The target was a pentapeptide repeat-containing protein from an Actinomycetes bacterium. Its binding site was formed by loops bearing aromatic, charged and small polar side chains, and the binder was a helical miniprotein of 93 residues. All structures were modeled, and every binding outcome is a prediction drawn from them.

Target sequence: MDSSIDLNGGQLASRDFSGADLSNADLSSSNLWRANLCEVDLSGANLCRAFLCEVDLTGANLSNADLSGADLWSANLTGANLSGATLTGANMSGSNLEGAILPHNFGKIDSWSAGAWPTTLWPEGYGPVS

Starting binder sequence: QPVTMDELIKLKSEVLDRIHKIVREDKKGDGVNEVFELSMRLNKADEIVEASKSLSPKEHQKEMKKYKKEAKELIKELKKLHKRLKKLRKARQ

Co-folded model of the target and the binder:
């Protein structure tokens, strides 16, 4: 029985995965630079330390995903579902989180990289204190 | 003199700024694999320092000093990569 898709360390830059079911996939340490992940199901996926710069995650389901240490610089997360996601050490500077659902422990990101989010477009009521 | 976390945060920020400058400018993706490799080296260094916080202060300082050296080397390599990619783009114009 296939319990997950293993793309660990994959060279997936600029690939089009729009609408795909990648739930519980292992995409840790993968290169997803500028990939199209619009409306993708990444629920429960492992994206630990993935390179996600300029990725399109518009409307993606990232519920319970592990994004620890991921580089989401300038990613489009508009309307994405991040409920239950782990964001420890992730870089979301310059990303667009408008309309996104954030994990309820979001304010407990105590990674020493947390201060790197100065240009992020936050959902209403979220964001760093100046 | 001991290395501080503030010092490492500034170095990490510079590494990331240089990575992202290349990402923004490299429209053809000529540097995609090399930028990715350098990003993974930064990630590895981050993990090591984070894990060392649970060790003795002496061991933590040792790992912070290694991070400082690695971050400076990454900055040098990113500068070289950036210059090489700029030359490549000009040669195509």
């Amino acid at each position: 029985m296939d319990s997950s898709i293993d793309l660990n360390g994959g060279q997936l830059a600029s690939r089009d995965f729009s609408g795909a079911d990648l739930s519980n996939a292992d995409l840790s340490s993968s290169n997803l630079w500028r990939a199209n992940l619009c409306e993708v199901d990444l629920s429960g996926a492992n994206l630990c330390r993935a390179f996600l710069c300029e990725v399109d995650l518009t409307g993606a389901n990232l519920s319970n995903a592990d994004l620890s240490g991921a580089d989401l610089w300038s990613a489009n997360l508009t309307g994405a579902n991040l409920s239950g996601a782990t964001l420890t050490g992730a870089n979301m500077s310059g990303s667009n989180l408008e309309g996104a659902i954030l994990p309820h422990n979001f304010g407990k990101i105590d990674s020493w990289s947390a201060g790197a989010w100065p240009t992020t477009l936050w959902p209403e009521g979220y964001g760093p204190v100046s | 003199q001991p290395v501080t976390m503030d010092e490492l945060i500034k170095l990490k920020s510079e590494v990331l700024d240089r990575i992202h400058k290349i990402v923004r400018e490299d429209k053809k993706g000529d540097g995609v694999n090399e930028v990715f490799e350098l990003s993974m080296r930064l990630n590895k260094a981050d993990e090591i320092v984070e894990a060392s916080k649970s060790l003795s202060p002496k061991e933590h300082q040792k790992e912070m000093k290694k991070y400082k050296k690695e971050a400076k080397e990454l900055i040098k390599e990113l500068k070289k990569l950036h210059k090489r990619l700029k030359k490549l783009r000009k040669a195509r114009q």

Each mutant was made from the running best, initially the starting binder, and compared with it.

Asn43→Gly, in the binder's second helix, left predicted binding about the same. The asparagine had lain against target Arg49 and hydrogen-bonded to its backbone, whereas glycine made no lasting contact. Those interactions appeared dispensable, but the substitution was not kept.

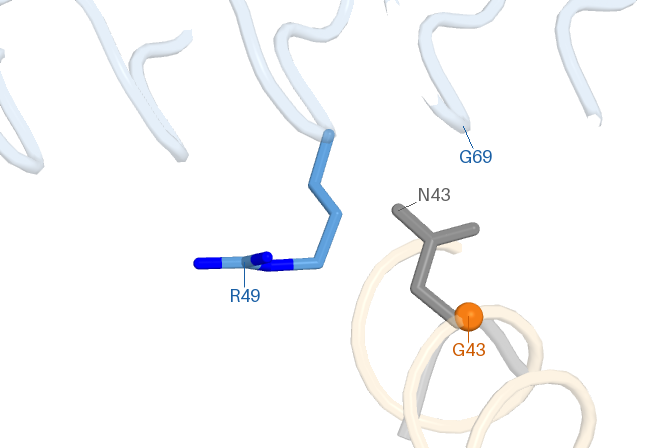
Asn43→Gly near target Arg49 and Gly69, with the old side chain in gray, the new in orange and target residues in blue. Only one of the repeated predictions is pictured each time, with dashes for its possible hydrogen bonds; the text counts only contacts that most of the models share.

Asp26→Pro + Glu47→Asn was disfavored by the calculation. Asp26, in the loop after the first helix, had touched target Trp33 and made a backbone hydrogen bond to Arg34. Proline only grazed them, and binder Val23 and Lys27 also lost their backbone bonds to Arg34. In the second helix, neutral Asn47 gave up the salt bridge to target Arg49. Either a constrained loop or the missing charge could have been responsible.

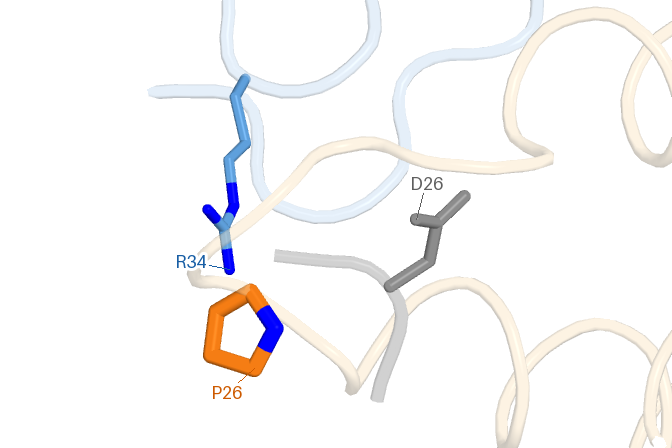
Asp26→Pro beside target Arg34, with the old binder overlaid on the new pose.

With Lys12→Tyr in the first helix, the binder was about as likely to bind, by the model. Lysine had rested on target Trp112, while tyrosine met Trp117, as did binder Met5, Leu8 and Ile9. Met5 and Tyr67 left Trp112, and Asn43 lost its hydrogen bond. The gains and losses may have canceled, and Lys12 stayed.

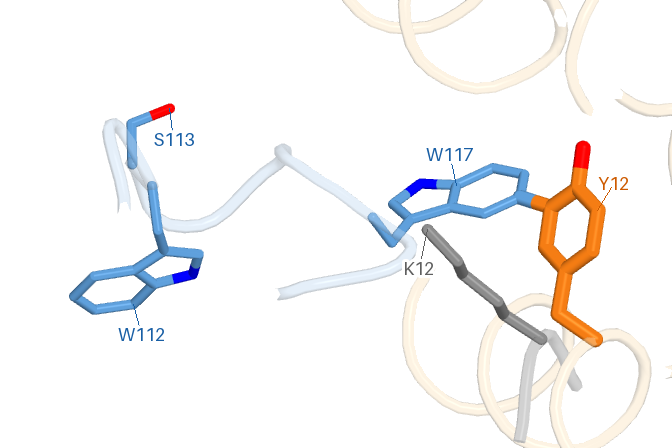
Lys12→Tyr with target Trp112, Ser113 and Trp117.

Predicted binding was much weaker for His20→Thr. This first-helix histidine had hydrogen-bonded to target Asp71 and leaned on Trp73, but the mutant could not be placed reliably on the target. Threonine was probably too short to replace a ring that offered both a hydrogen bond and a flat packing surface.

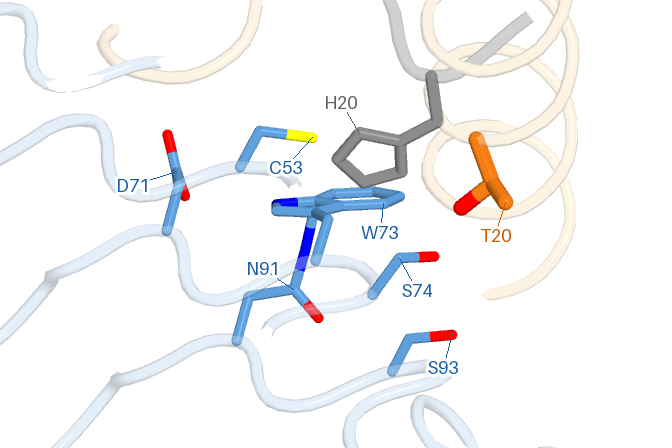
His20→Thr among target residues including Asp71, Trp73 and Asn91.

The calculation strongly disfavored Val32→Asp + Val35→Phe. Both second-helix valines had covered target Trp33, and Val35 had also reached Phe51. Asp32 made little contact, and Phe35 retained only Trp33. Binder Ile19 and Val23 came away from Phe51, although Met40 gained it. A charge beside this aromatic patch, added bulk, or both may have upset the fit.

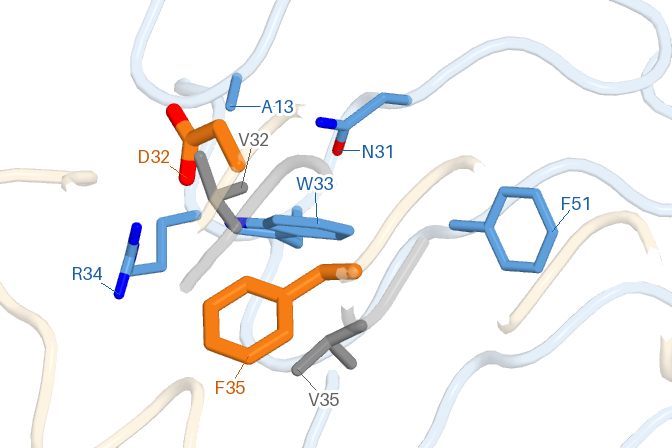
Val32→Asp + Val35→Phe near target Trp33, Arg34 and Phe51.

Phe36→Met + Glu50→Gln, both in the second helix, made the binder far less likely to bind, by the model. Methionine touched the same target residues as phenylalanine (Ser29, Ser30, Asn31 and Phe51), and position 50 remained peripheral, so these contacts did not explain the drop. Elsewhere, binder His20 gained a hydrogen bond to target Asn91, but Val23 lost its backbone bond to Arg34, and Lys27 approached that arginine's like charge.

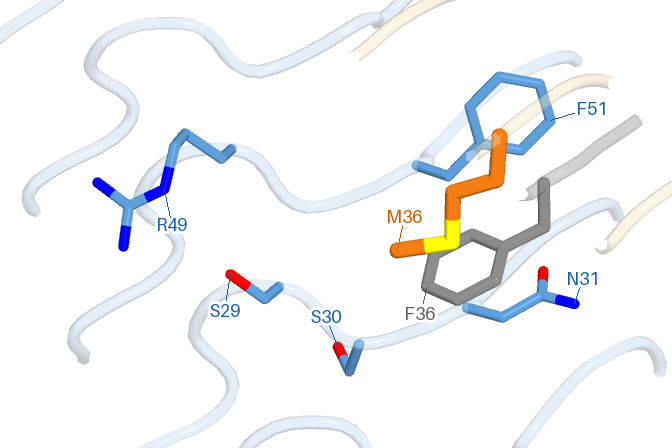
Phe36→Met with target Ser29, Ser30, Asn31 and Phe51.

Phe36→Leu on its own sharply weakened predicted binding. The phenylalanine's packing against target Ser29 to Asn31 and Phe51 gave way to an uncertain binding mode. Because leucine is also hydrophobic, the position seemed to need the size and flat shape of the ring.

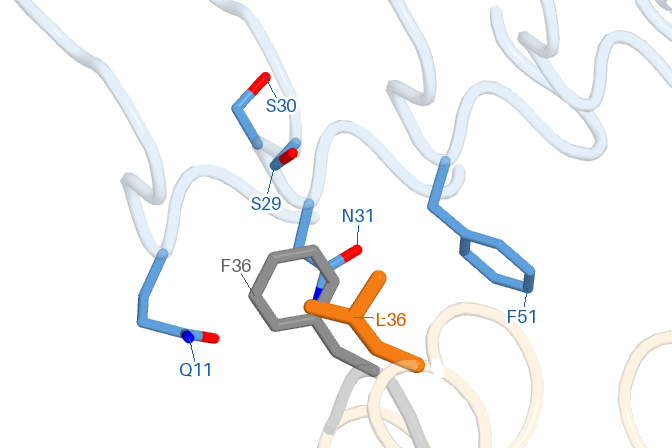
Phe36→Leu with target Ser29, Ser30, Asn31 and Phe51.

Lys27→Arg made no appreciable difference to the prediction. Both versions of this loop residue hydrogen-bonded to target Arg34 through the backbone, an interaction that needs no particular side chain. Lysine was retained.

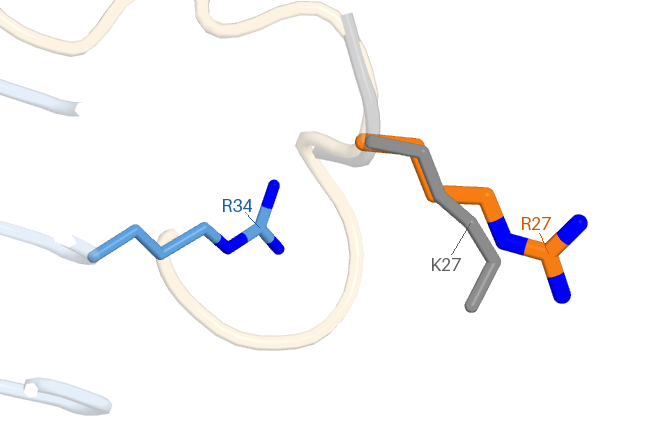
Lys27→Arg beside target Arg34.

For Asn43→Trp, predicted binding was weaker. Tryptophan still touched target Arg49 but lacked the hydrogen bond to its backbone. Binder Glu47 lost its salt bridge to Arg49, Lys12 left Trp112, and Lys27 neared the positive charge of Arg34. Since glycine had been tolerated here, disruption by the large ring was a likelier cause than the missing hydrogen bond.

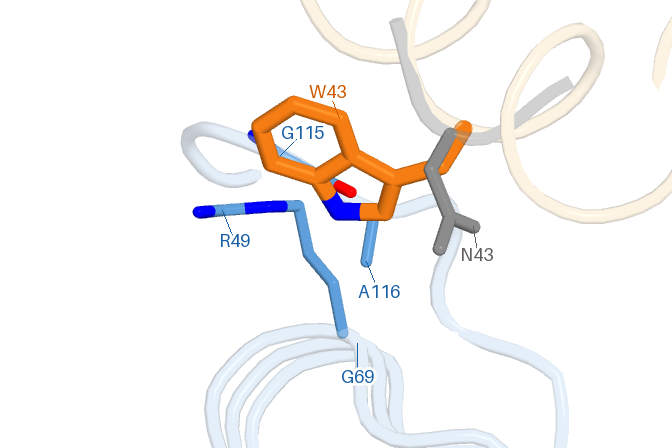
Asn43→Trp near target Arg49, Gly69, Gly115 and Ala116.

Met40→Gln + Tyr67→Thr was favored by the calculation and became the running best. Met40, in the second helix, had sat against target Ser29, whereas glutamine only brushed Ser29 and Arg49. Thr67, in the third helix, lost the tyrosine's contact with target Trp112, and binder Met5 and Lys12 also left that residue. These losses did not explain the improvement, and neither substitution could be credited alone, but Trp112 seemed unnecessary.

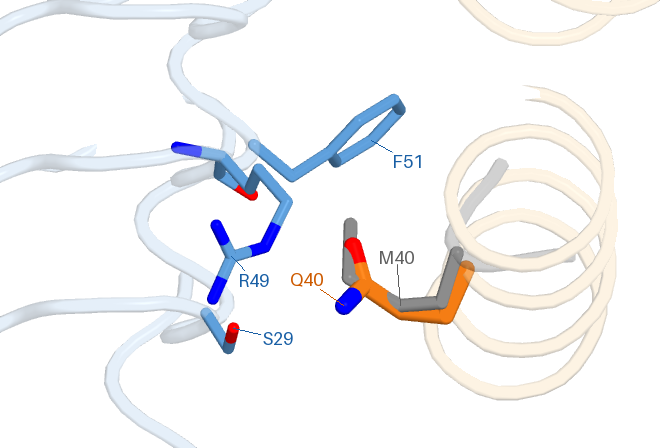
Met40→Gln with target Ser29, Arg49 and Phe51.

On this new background, Asn43→His + Glu47→Arg was less likely to bind, by the model. Histidine kept the contact with target Arg49 and added a hydrogen bond to the Gly69 backbone. Arg47, however, replaced the salt bridge with a positive charge next to Arg49, and binder Asp26 lost its backbone bond to Arg34. Repulsion plausibly contributed, although the histidine's bulk may also have mattered.

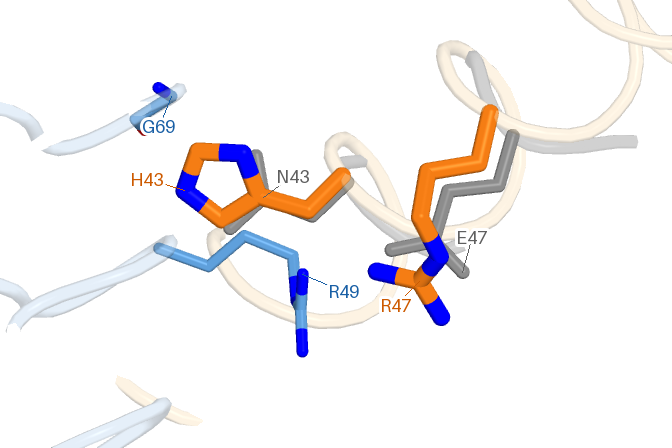
Asn43→His + Glu47→Arg near target Arg49 and Gly69.

Ser39→His + Gln40→Met weakened predicted binding. Like serine, His39 in the second helix touched target Phe51, and it added a hydrogen bond to Asp71, while the restored methionine regained Ser29. Binder Val23, however, lost target Phe51 and Cys53. The histidine may have crowded this packing, or the reversion may have undone part of the earlier gain.

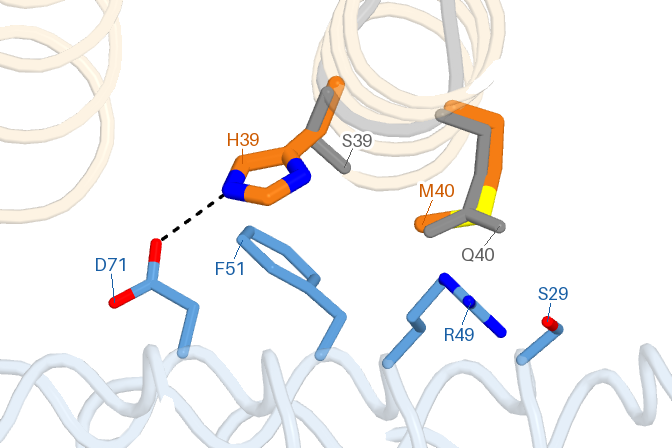
Ser39→His + Gln40→Met with target Ser29, Arg49, Phe51 and Asp71.

His20→Val + Phe36→Tyr was heavily disfavored by the calculation. No dependable complex emerged to replace the one in which His20 met target Asp71 and Trp73 and Phe36 met Ser29 to Asn31 and Phe51. Valine cannot make the histidine's hydrogen bond and, given the threonine result, might have caused the drop alone. The effect of the tyrosine hydroxyl remained unresolved.

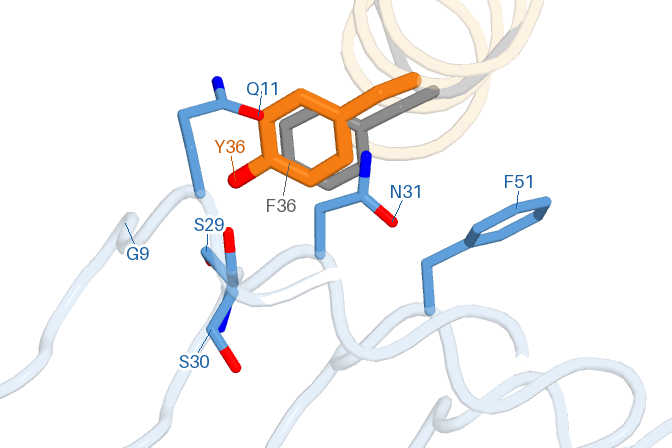
Phe36→Tyr near target Ser29, Ser30, Asn31 and Phe51, with the mutant overlaid on the earlier design's pose.

Lys27→Arg, repeated on the current running best, again left predicted binding essentially unchanged. The backbone hydrogen bond to target Arg34 persisted with either basic residue, and the substitution was not adopted.

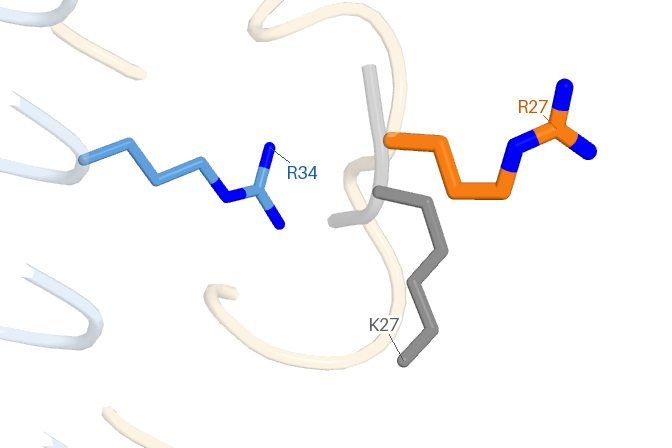
Lys27→Arg with target Arg34.

The model rated Arg24→Lys + Ser39→Val as less likely to bind. Arg24, in the first helix, had lain on target Trp73, which lysine scarcely reached, perhaps for want of arginine's flat guanidinium group. Val39 kept the contact with target Phe51. Binder Val35 gained Trp33 and Phe36 gained Gln11, but Val23 lost Cys53, as it had with His39. This hinted at limited room at position 39, though neither replacement was tested alone.

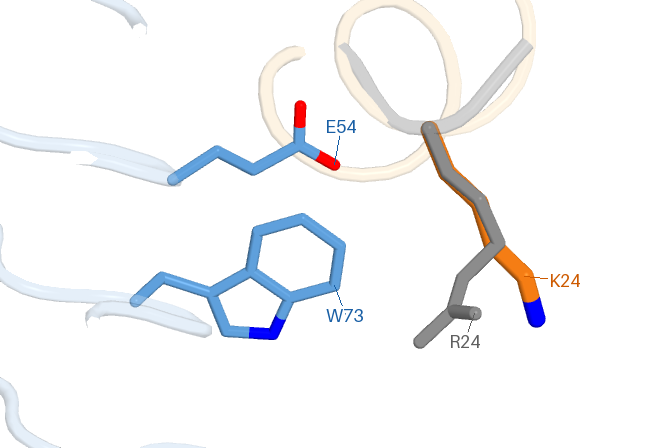
Arg24→Lys beside target Glu54 and Trp73.

Lys12→Arg gave stronger predicted binding and was carried forward. Lysine had no persistent target contact in the running best, whereas arginine lay against Trp117 and Pro118. Binder Ile9 also reached Trp117, Asp46 met Pro118, and Glu50 hydrogen-bonded to the Trp117 backbone. A guanidinium group can pair favorably with an aromatic ring and may have helped secure this loop. Tyrosine had reached Trp117 without benefit, but on a different background and without engaging Pro118.

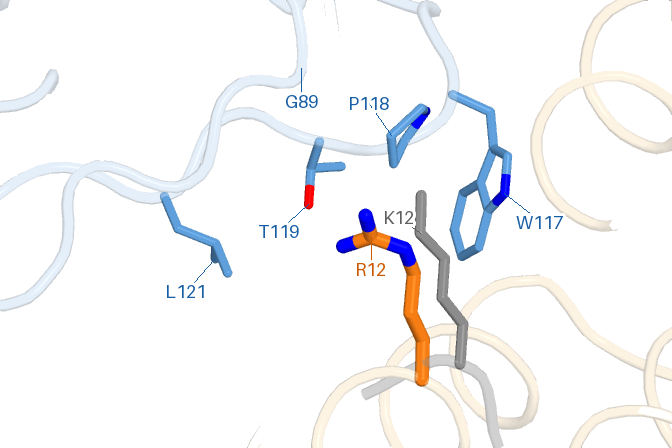
Lys12→Arg near target Trp117, Pro118, Thr119 and Leu121.

The best design overall combined Lys12→Arg + Met40→Gln + Tyr67→Thr. Its interface was modeled with confidence, and its predicted binding was much stronger than that of the starting binder.

Final binder sequence: QPVTMDELIKLRSEVLDRIHKIVREDKKGDGVNEVFELSQRLNKADEIVEASKSLSPKEHQKEMKKTKKEAKELIKELKKLHKRLKKLRKARQ

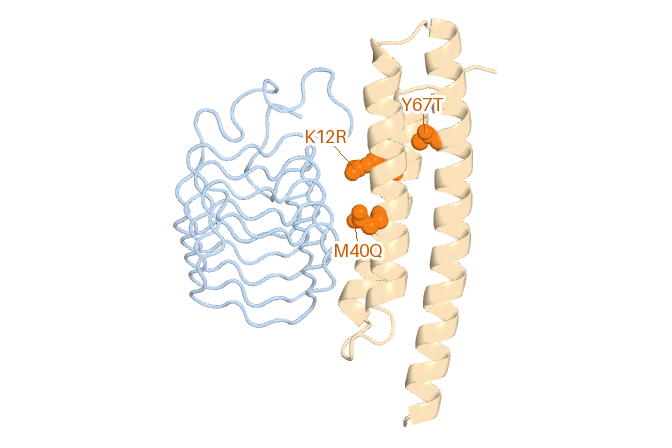
The final complex, with the target in pale blue, the binder in pale orange and the side chains that differ from the start as orange spheres.

The predictions favored a binder that kept His20 against target Asp71 and Trp73, and Phe36 against Ser29 to Asn31 and Phe51. These rings had the clearest support from single substitutions. Around them, the favored designs covered target Trp33 and Phe51 with aliphatic residues (Ile19, Val23 and Val32), held Arg34 through the backbone at positions 23, 26 and 27, and paired acidic Glu47 with Arg49. Arg12 extended the interface to target Trp117 and Pro118, while Gln40 and Thr67 were favored as a pair. Small residues appeared to suit positions 39 and 43, and either lysine or arginine served at 27.

The calculations argued against threonine at 20, leucine at 36 and tryptophan at 43. Less certainly, because the evidence came from paired substitutions, they also disfavored proline at 26, lysine at 24, charge at 32, extra bulk at 35 or 39, methionine at 36 and loss of the negative charge at 47.